This lecture concerns a small binder made against a putative nucleotidyltransferase from Bacteria.

Target sequence: MLSKKLQGEIVNRIVDAIHPLKIILFGSYAYGNPAPDSDIDLVVVTETALPKRQTSVALWNLLGSIPLPKDIIVASREEFDFYSQEAGSVMRTANEKGVVIYAR

Starting binder sequence: QPPPRYRRFRIGGEALLLRAPRTEERRRRDPLDDEYLVSVVDVASGRQYLIAFDRDGRPLFALDRANRELPATRIR

Backbone model:
Amino acid sequence: MLSKKLQGEIVNRIVDAIHPLKIILFGSYAYGNPAPDSDIDLVVVTETALPKRQTSVALWNLLGSIPLPKDIIVASREEFDFYSQEAGSVMRTANEKGVVIYAR
Amino acid sequence: QPPPRYRRFRIGGEALLLRAPRTEERRRRDPLDDEYLVSVVDVASGRQYLIAFDRDGRPLFALDRANRELPATRIR
């Protein structure tokens, strides 16, 4: 389980930067038994499509103080709705098993 | 409980052992784009890089913490 302090820091930094609809934590920290070196896996759902590379780089820079491997997936609402239904997709896994750590 | 993924890459000419997220293997992150990006950590130094991959999982480039673009290749 990710600490409440760290989770709050992640949420605040992302929300302040891009004001997403939803942030979903998935992977080991959401539904597994995380190890000290487990990666942080997030889906960040935005109201409209954003430039994917620029946004991903910005979010990576925001979280640079966290020295863990990270997978930060940026998806518009339309993309999330579509791919949360696709078998085998990361977004479906996040939707079914992830923890919503922020929603507006 | 699956273990962390370790990968060997050459980044900016330096051969590194990196810890990568397990989701690096999944390529269906954004079907409208030709690439996906993953943050990795150098085991020896703790340095972080962001690696861009094409949909086939081939590295395209890496960024360091100063956003400097570096060549990246996978090592076996």

Every structure and every statement about binding below came from computation, not from an experiment.

The first mutant carried p.Leu32Met, in a binder loop. Leu32 had lain against the target's Glu79. It was binding to the target that was assessed for this variant, and it was predicted to bind more strongly than the running best, here the starting design. Met32 reached a wider patch of the target: Ala75, Glu79, Tyr83 and Met91. A likely reason is that methionine's long, flexible, greasy side chain could cover more of this largely nonpolar surface. Met32 was carried forward.

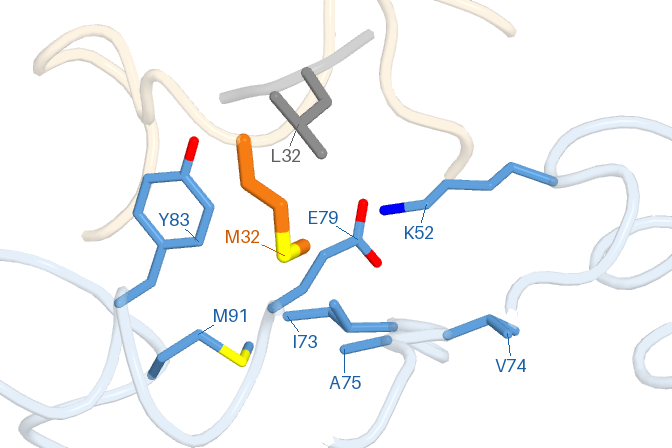
Close-up of p.Leu32Met, with the old binder laid onto the new pose (old side chain gray, new one orange, target residues blue), showing the target's Lys52, Ile73, Val74, Ala75, Glu79, Tyr83 and Met91. The close-ups each come from a single predicted structure, whose polar contacts are dashed; the discussion ignores those that don't recur across predictions.

The next mutant combined p.Arg19Asn/p.Gln48Thr/p.Asn67Thr, all on binder strands. Arg19 had hydrogen-bonded to the backbone of the target's Asp37 and lain against Asp37 and Pro69. Gln48 had hydrogen-bonded to the backbone of Gly64 and to Lys70, while Asn67 had only grazed Val57, Trp60 and Asn61. If the binder took on these three mutations, its engagement with the target would likely be severely impaired. The modelled complex was too uncertain for any new contacts to be read. All three replacements were shorter or lost polar groups, but the result cannot be pinned on any one of them. The running best was unchanged.

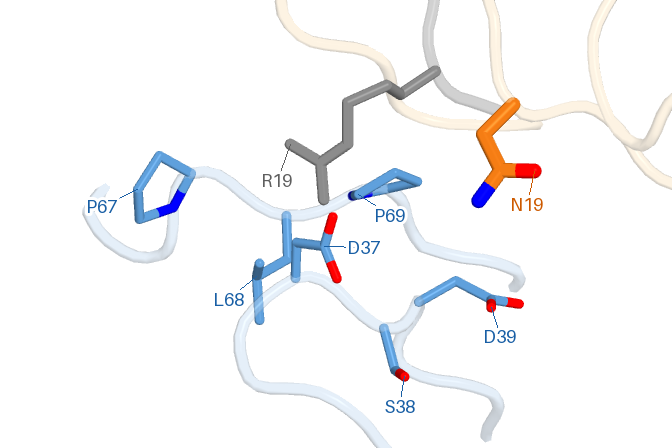
Close-up of p.Arg19Asn, with the variant laid onto the earlier design's pose, showing the target's Asp37, Ser38, Asp39, Pro67, Leu68 and Pro69.

Then came p.Pro4Ala/p.Ala20Val. Pro4, in a loop near the binder's start, had no lasting contact with the target; Ala20, on the second strand, lightly touched the target's Pro69. In this model, the pair appeared to leave the binder better at binding the target. Ala4 now rested against Asp37, and Val20 touched Pro69 as lightly as before. Elsewhere, the binder's Thr23 gained contact with Asp41 and its Asp30 with Val90. The contacts do not show which mutation mattered. Both were carried forward.

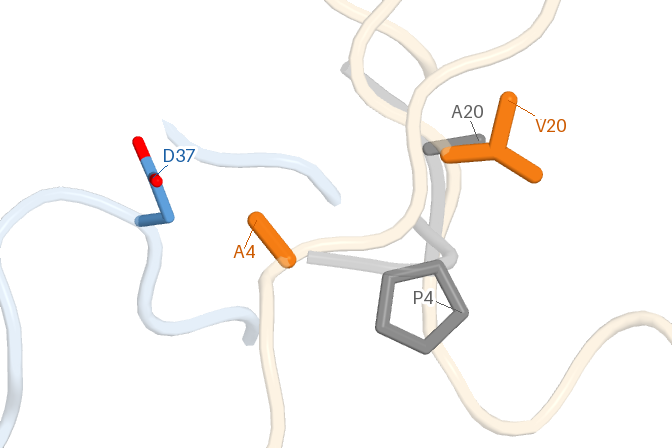
Close-up of p.Pro4Ala/p.Ala20Val, with the old binder laid onto the new pose, showing the target's Asp37.

The following mutant was p.Tyr6Phe/p.Val41Met/p.Leu50Val, with all three sites on strands. Tyr6 had hydrogen-bonded to and leaned on the target's Asp37; Val41 had covered Leu68 and Pro69; Leu50 had sat against Val57 and Trp60. It was binding to the target that was assessed, and the variant was predicted to bind less strongly than the running best. Phe6 lost its hold on Asp37, as might be expected of a ring without a hydroxyl group. Met41 added Pro67 to its contacts, while the shorter Val50 kept Trp60 but lost Val57. Either loss could have contributed, and the blame stays shared. None of the three was kept.

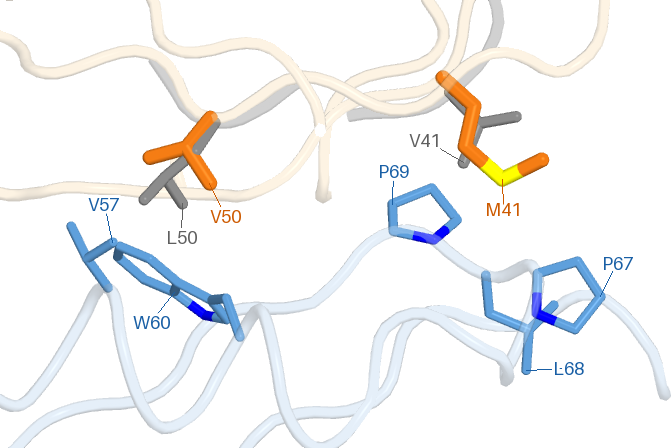
Close-up of p.Val41Met/p.Leu50Val, showing the target's Val57, Trp60, Pro67, Leu68 and Pro69.

Next was p.Leu63Phe, on the fifth strand. Leu63 had nestled against the target's Val57 and Trp60. If the binder took on this mutation, its engagement with the target would likely be preserved, neither clearly better nor worse. Phe63 touched Arg53 and Val57 instead, and the whole binder shifted slightly in the model. The binder's Arg26 gained a salt bridge with Asp41, while its Arg19 and Pro21 came away from Pro69. These gains and losses may have roughly cancelled. Leu63 stayed in the running best.

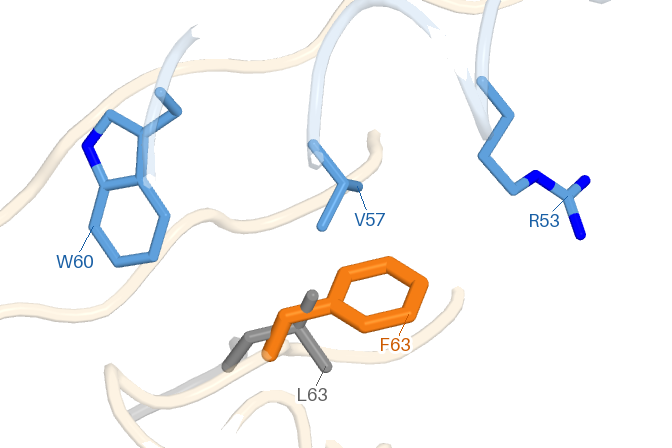
Close-up of p.Leu63Phe, showing the target's Arg53, Val57 and Trp60.

The mutant p.Met32Leu put the starting residue back into the improved background. Met32 had been touching the target's Ala75, Glu79, Tyr83 and Met91. In this model, the mutation appeared to leave the binder worse at binding the target. Leu32 kept Glu79, Tyr83 and Met91 but lost Ala75, and the neighboring Pro31 of the binder lost Ser89. The shorter reach of leucine is a plausible reason, and it agrees with the first mutant. Met32 remained.

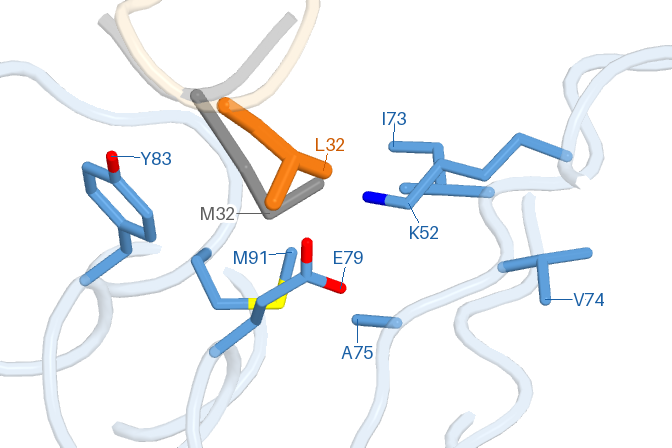
Close-up of p.Met32Leu, showing the target's Lys52, Ile73, Val74, Ala75, Glu79, Tyr83 and Met91.

Position 32 was changed again in p.Met32Trp/p.Asn67Gly. Met32 had the contacts just described, and Asn67, on the last strand, only skimmed the target's Val57, Trp60 and Asn61. It was binding to the target that was assessed, and the variant was predicted to bind far less strongly than the running best. Trp32 spread over Lys52, Ile73, Glu79, Tyr83 and Met91, yet the binder's Asp33 lost its salt bridge with Lys52. Gly67 made no lasting contact. Tryptophan's bulk may have disturbed the neighboring loop, though the glycine could also have contributed. Neither mutation was kept.

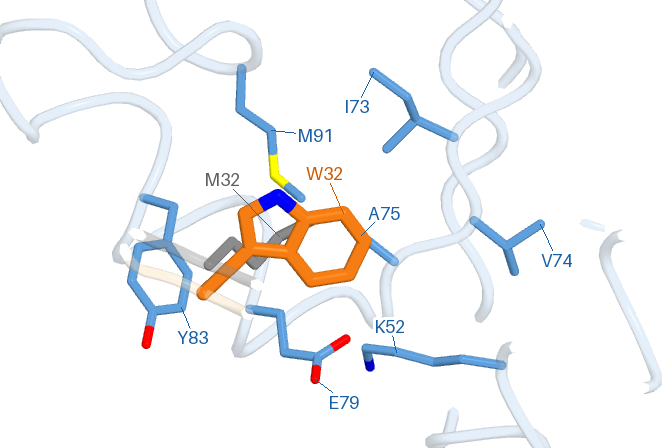
Close-up of p.Met32Trp, showing the target's Lys52, Ile73, Val74, Ala75, Glu79, Tyr83 and Met91.

The mutant p.Tyr49Arg changed the fourth strand, where Tyr49 had made only slight contact with the target's Trp60. If the binder took on this mutation, its engagement with the target would likely be greatly impaired. Arg49 touched Trp60 just as slightly. Farther away, the binder's Thr23 lost its hydrogen bond to Asp41, and Arg26 lost the one to Thr93. Replacing a neutral aromatic ring with a charged chain may be unfavorable here, but the local contacts do not account for so large a drop. Tyr49 stayed.

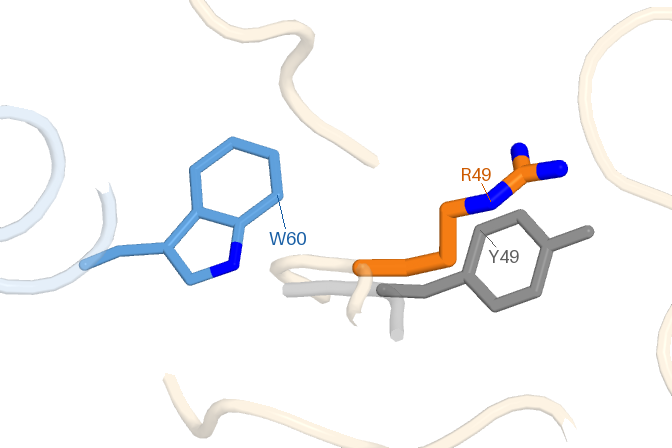
Close-up of p.Tyr49Arg, showing the target's Trp60.

One position along came p.Leu50Met. Leu50 had rested against the target's Val57 and Trp60. In this model, the mutation appeared to leave the binder worse at binding the target. Met50 still touched both residues, so its own contacts do not explain the result. The binder's Arg65 did lose its hydrogen bond to the backbone of Trp60, which may be part of the answer. Leu50 stayed.

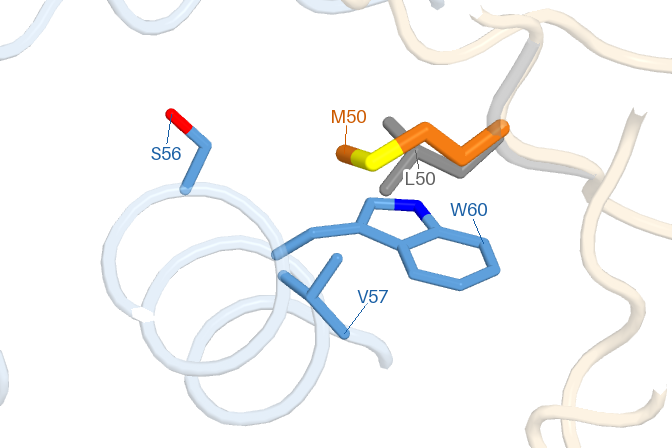
Close-up of p.Leu50Met, showing the target's Ser56, Val57 and Trp60.

The next mutant joined p.Pro21Ile/p.Leu63Ile/p.Asp64Phe. Pro21, in a loop, had lain across the target's Asp39, Pro69, Lys70 and Asp71; Leu63 had covered Val57 and Trp60; Asp64 had slightly touched Trp60. It was binding to the target that was assessed, and the variant was predicted to bind far less strongly than the running best. Its placement was too unsure to yield contacts. With three simultaneous changes and no dependable pose, no cause can be assigned. All three original residues were retained.

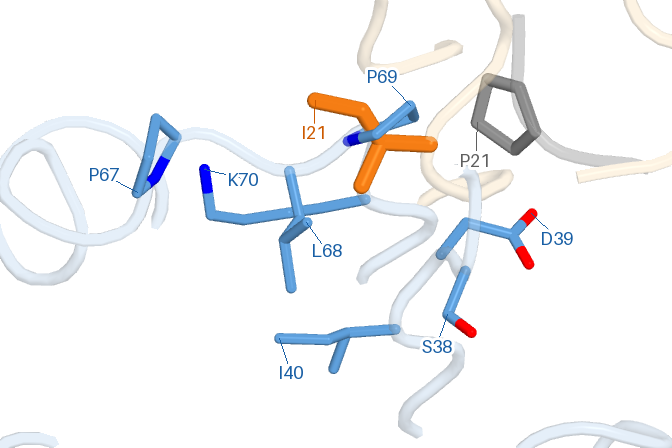
Close-up of p.Pro21Ile, with the variant laid onto the earlier design's pose, showing the target's Ser38, Asp39, Ile40, Pro67, Leu68, Pro69 and Lys70.

Then p.Ala4Val was modelled in the loop near the binder's start, where Ala4 had rested against the target's Asp37. If the binder took on this mutation, its engagement with the target would likely be preserved. Val4 made no lasting contact. The interface apparently depended little on what Ala4 had touched. Ala4 stayed in the running best.

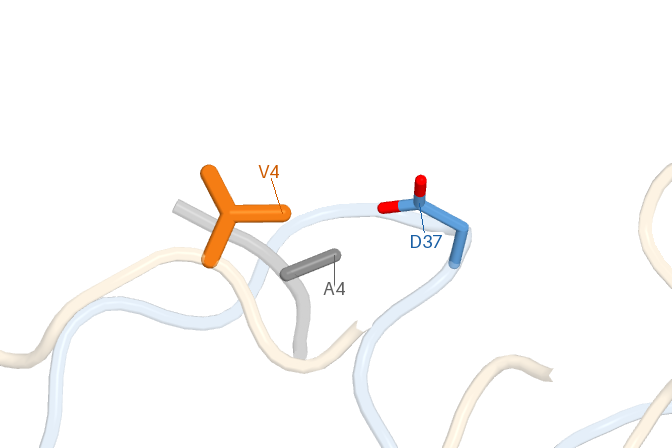
Close-up of p.Ala4Val, showing the target's Asp37.

A second basic residue was placed at position 49 with p.Tyr49Lys. Tyr49 still had only its slight contact with the target's Trp60. In this model, the mutation appeared to leave the binder much worse at binding the target. Lys49 made the same slight contact. The binder's Glu69 even gained a salt bridge with Arg53, while its Arg65 lost the hydrogen bond to the backbone of Trp60. As with arginine, losing the neutral ring may matter, although the contacts alone do not explain the size of the effect. Tyr49 was kept.

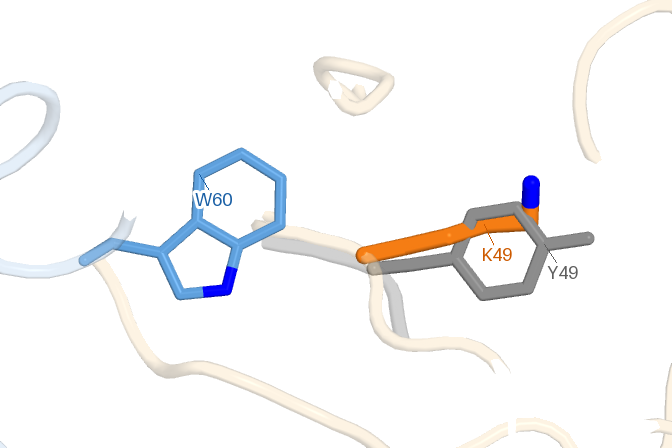
Close-up of p.Tyr49Lys, showing the target's Trp60.

The mutant p.Tyr6Arg returned to the first strand, where Tyr6 hydrogen-bonded to and leaned on the target's Asp37. It was binding to the target that was assessed, and the variant was predicted to bind more strongly than the running best. Arg6 showed no lasting contact in this model, although Thr23 of the binder gained contact with Phe26. Attraction between a positive side chain and the negative Asp37 may have helped, but this pose does not show it directly. Arg6 was carried forward.

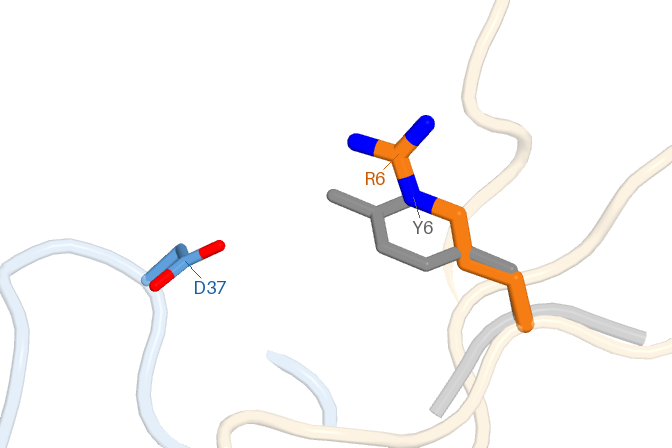
Close-up of p.Tyr6Arg, showing the target's Asp37.

Next came p.Gln1Glu/p.Ala4Gly/p.Val41Pro. Gln1 had brushed the target's Asn33, Ala4 had brushed Pro69, and Val41 had covered Leu68 and Pro69. If the binder took on these mutations, its engagement with the target would likely be impaired. Glu1 came near Asp41, which is also negative, while Gly4 and Pro41 made no lasting contact. Charge repulsion and the lost nonpolar cover at position 41 are both possible reasons, and the model cannot separate them. None was kept.

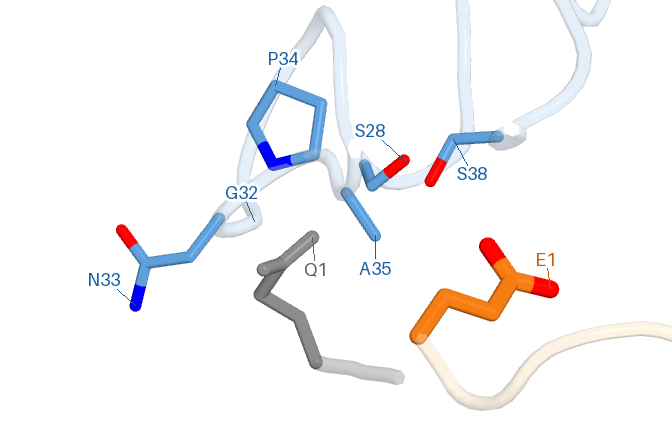
Close-up of p.Gln1Glu, showing the target's Ser28, Gly32, Asn33, Pro34, Ala35 and Ser38.

The mutant p.Gln48Arg tested the fourth strand by itself. Gln48 had hydrogen-bonded to the backbone of the target's Gly64 and to Lys70. In this model, the mutation appeared to leave the binder worse at binding the target. Arg48 kept the bond to Gly64 but lost the one to Lys70 and set its positive charge close to that lysine. Repulsion between like charges is the likely reason. Gln48 stayed.

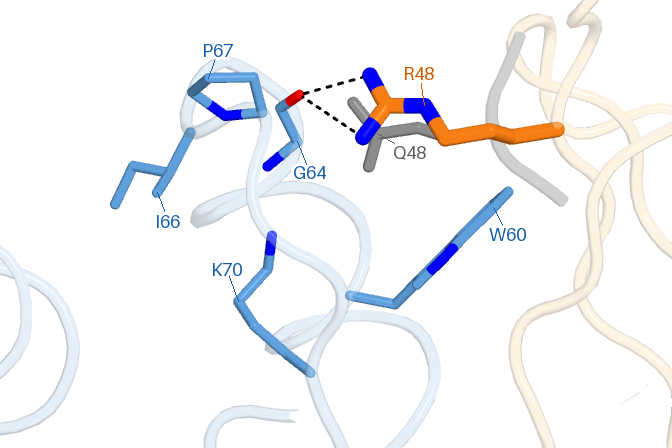
Close-up of p.Gln48Arg, showing the target's Trp60, Gly64, Ile66, Pro67 and Lys70.

Then three mutations were made together: p.Pro3Gly/p.Arg19Leu/p.Leu37Phe. Pro3 had lightly touched the target's Asp37. Arg19 had hydrogen-bonded to the backbone of Asp37 and lain against Asp37 and Pro69. Leu37, on the third strand, had skimmed Arg53, Val57 and Asp71. It was binding to the target that was assessed, and the variant was predicted to bind more strongly than the running best. Gly3 and Leu19 made only light contact, but Phe37 settled against Arg53 and Ser56. The larger aromatic surface may have helped, though the credit cannot be separated from the other two. All three were carried forward.

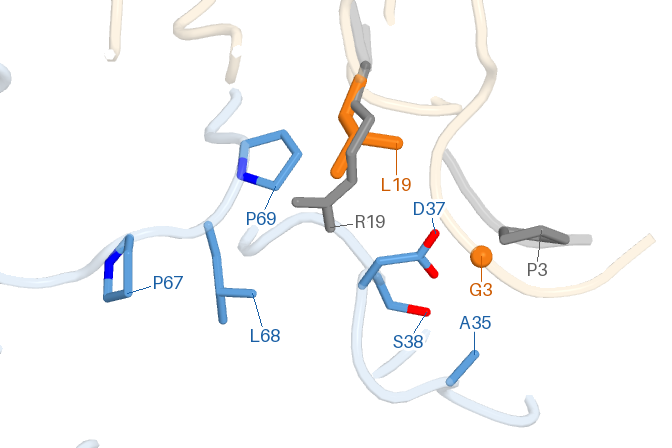
Close-up of p.Arg19Leu/p.Pro3Gly, showing the target's Ala35, Asp37, Ser38, Pro67, Leu68 and Pro69.

The mutant p.Phe61Asp changed the fifth strand, where Phe61 had lain against the target's Arg53. If the binder took on this mutation, its engagement with the target would likely be preserved. Asp61 formed a salt bridge with Arg53. An attraction between opposite charges seems to have made up for the lost aromatic contact without improving on it. Phe61 stayed.

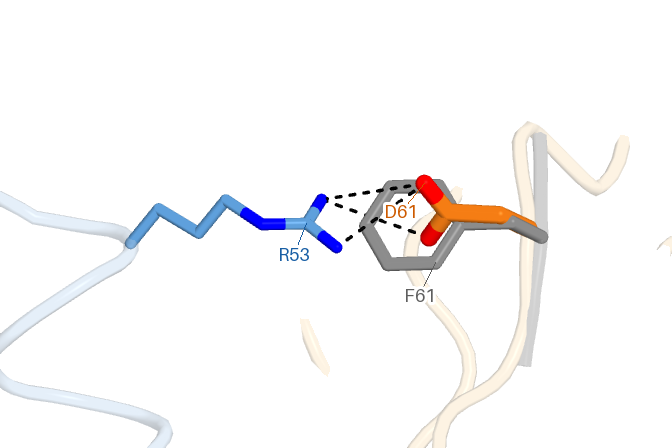
Close-up of p.Phe61Asp, showing the target's Arg53.

The next mutant paired p.Met32Pro/p.Phe37Val. Met32 had touched the target's Ala75, Glu79, Tyr83 and Met91, and Phe37 had lain against Arg53 and Ser56. In this model, the pair appeared to leave the binder much worse at binding the target. Pro32 reached only Tyr83, and Val37 merely skimmed Ser56 and Asp71. Both side chains were smaller and covered less of the target, which is a reasonable explanation, but their shares cannot be divided. Met32 and Phe37 were retained.

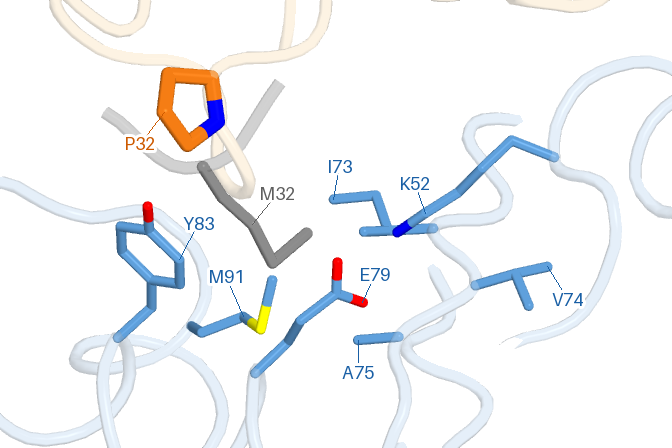
Close-up of p.Met32Pro, showing the target's Lys52, Ile73, Val74, Ala75, Glu79, Tyr83 and Met91.

Another pair followed: p.Arg22His/p.Arg27Tyr. Through its backbone, Arg22 had hydrogen-bonded to the target's Asp39. Arg27, on the binder's helix, had formed a salt bridge with Asp71 and lain against Asp71 and Ile73. It was binding to the target that was assessed, and the variant was predicted to bind less strongly than the running best. His22 kept the backbone bond. Tyr27 moved to Phe26 and Val90, without the salt bridge. Losing that charge pairing is the likelier reason, though the histidine cannot be cleared. Neither mutation was kept.

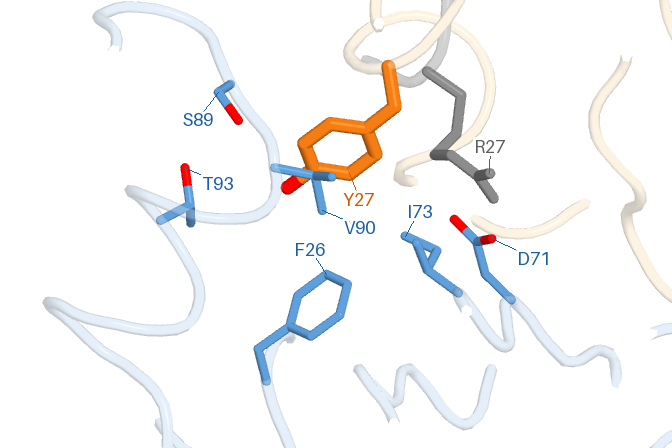
Close-up of p.Arg27Tyr, showing the target's Phe26, Asp71, Ile73, Ser89, Val90 and Thr93.

The overall best was therefore the design carrying Gly3, Ala4, Arg6, Leu19, Val20, Met32 and Phe37. It was predicted to bind far more strongly than the starting binder, and in its final model Arg6 formed a salt bridge with the target's Asp37.

Final binder sequence: QPGARRRRFRIGGEALLLLVPRTEERRRRDPMDDEYFVSVVDVASGRQYLIAFDRDGRPLFALDRANRELPATRIR

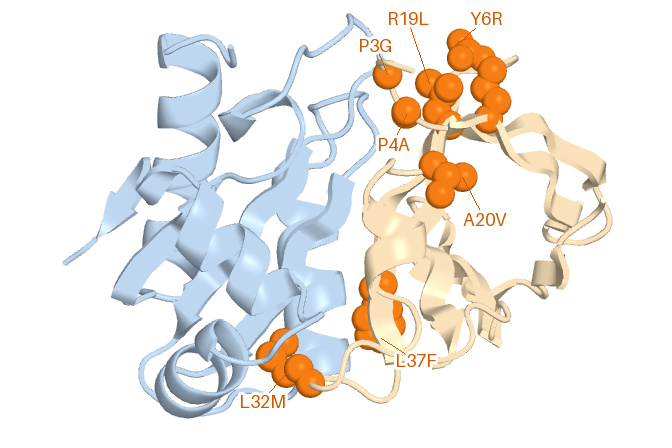
The whole final complex, with the target in pale blue, the binder in pale orange and the side chains that differ from the start as orange spheres.

What, then, did this target want from a binder? The predictions favored a flexible, greasy side chain at position 32, facing the target's Ala75, Glu79, Tyr83 and Met91. Methionine did better than leucine in both direct comparisons; tryptophan and proline fared badly, though each came with a second mutation. Beside the target's Val57 and Trp60, they favored leucine at position 50 over methionine, while position 63 accepted leucine or phenylalanine. Tyrosine at 49 was worth keeping: both basic replacements were predicted to be very harmful, for reasons the contacts leave unclear.

Charge deserved equal care. Near the target's Lys70, the neutral, polar glutamine at 48 was favored over arginine. Near Asp37, arginine at 6 was favored over tyrosine, and near Asp71, arginine at 27 looked useful, with the doubt that its replacement was tested alongside another. Near Arg53, position 61 accepted either an aromatic or an acidic residue. Phenylalanine at 37 and valine at 41 were the better-supported choices, but only from combined mutants. Position 4 tolerated alanine or valine, and position 19 did not need its arginine in the final background. The binder's Thr23, Asp33 and Glu35 also made polar or charged contacts in the final model, but they were never varied, so their importance remains an assumption.

The predictions therefore advise against placing positive charge beside Lys70 or at position 49, and against giving up the nonpolar cover around Trp60 and Tyr83. They also carry a caution: a longer list of contacts did not always go with stronger predicted binding.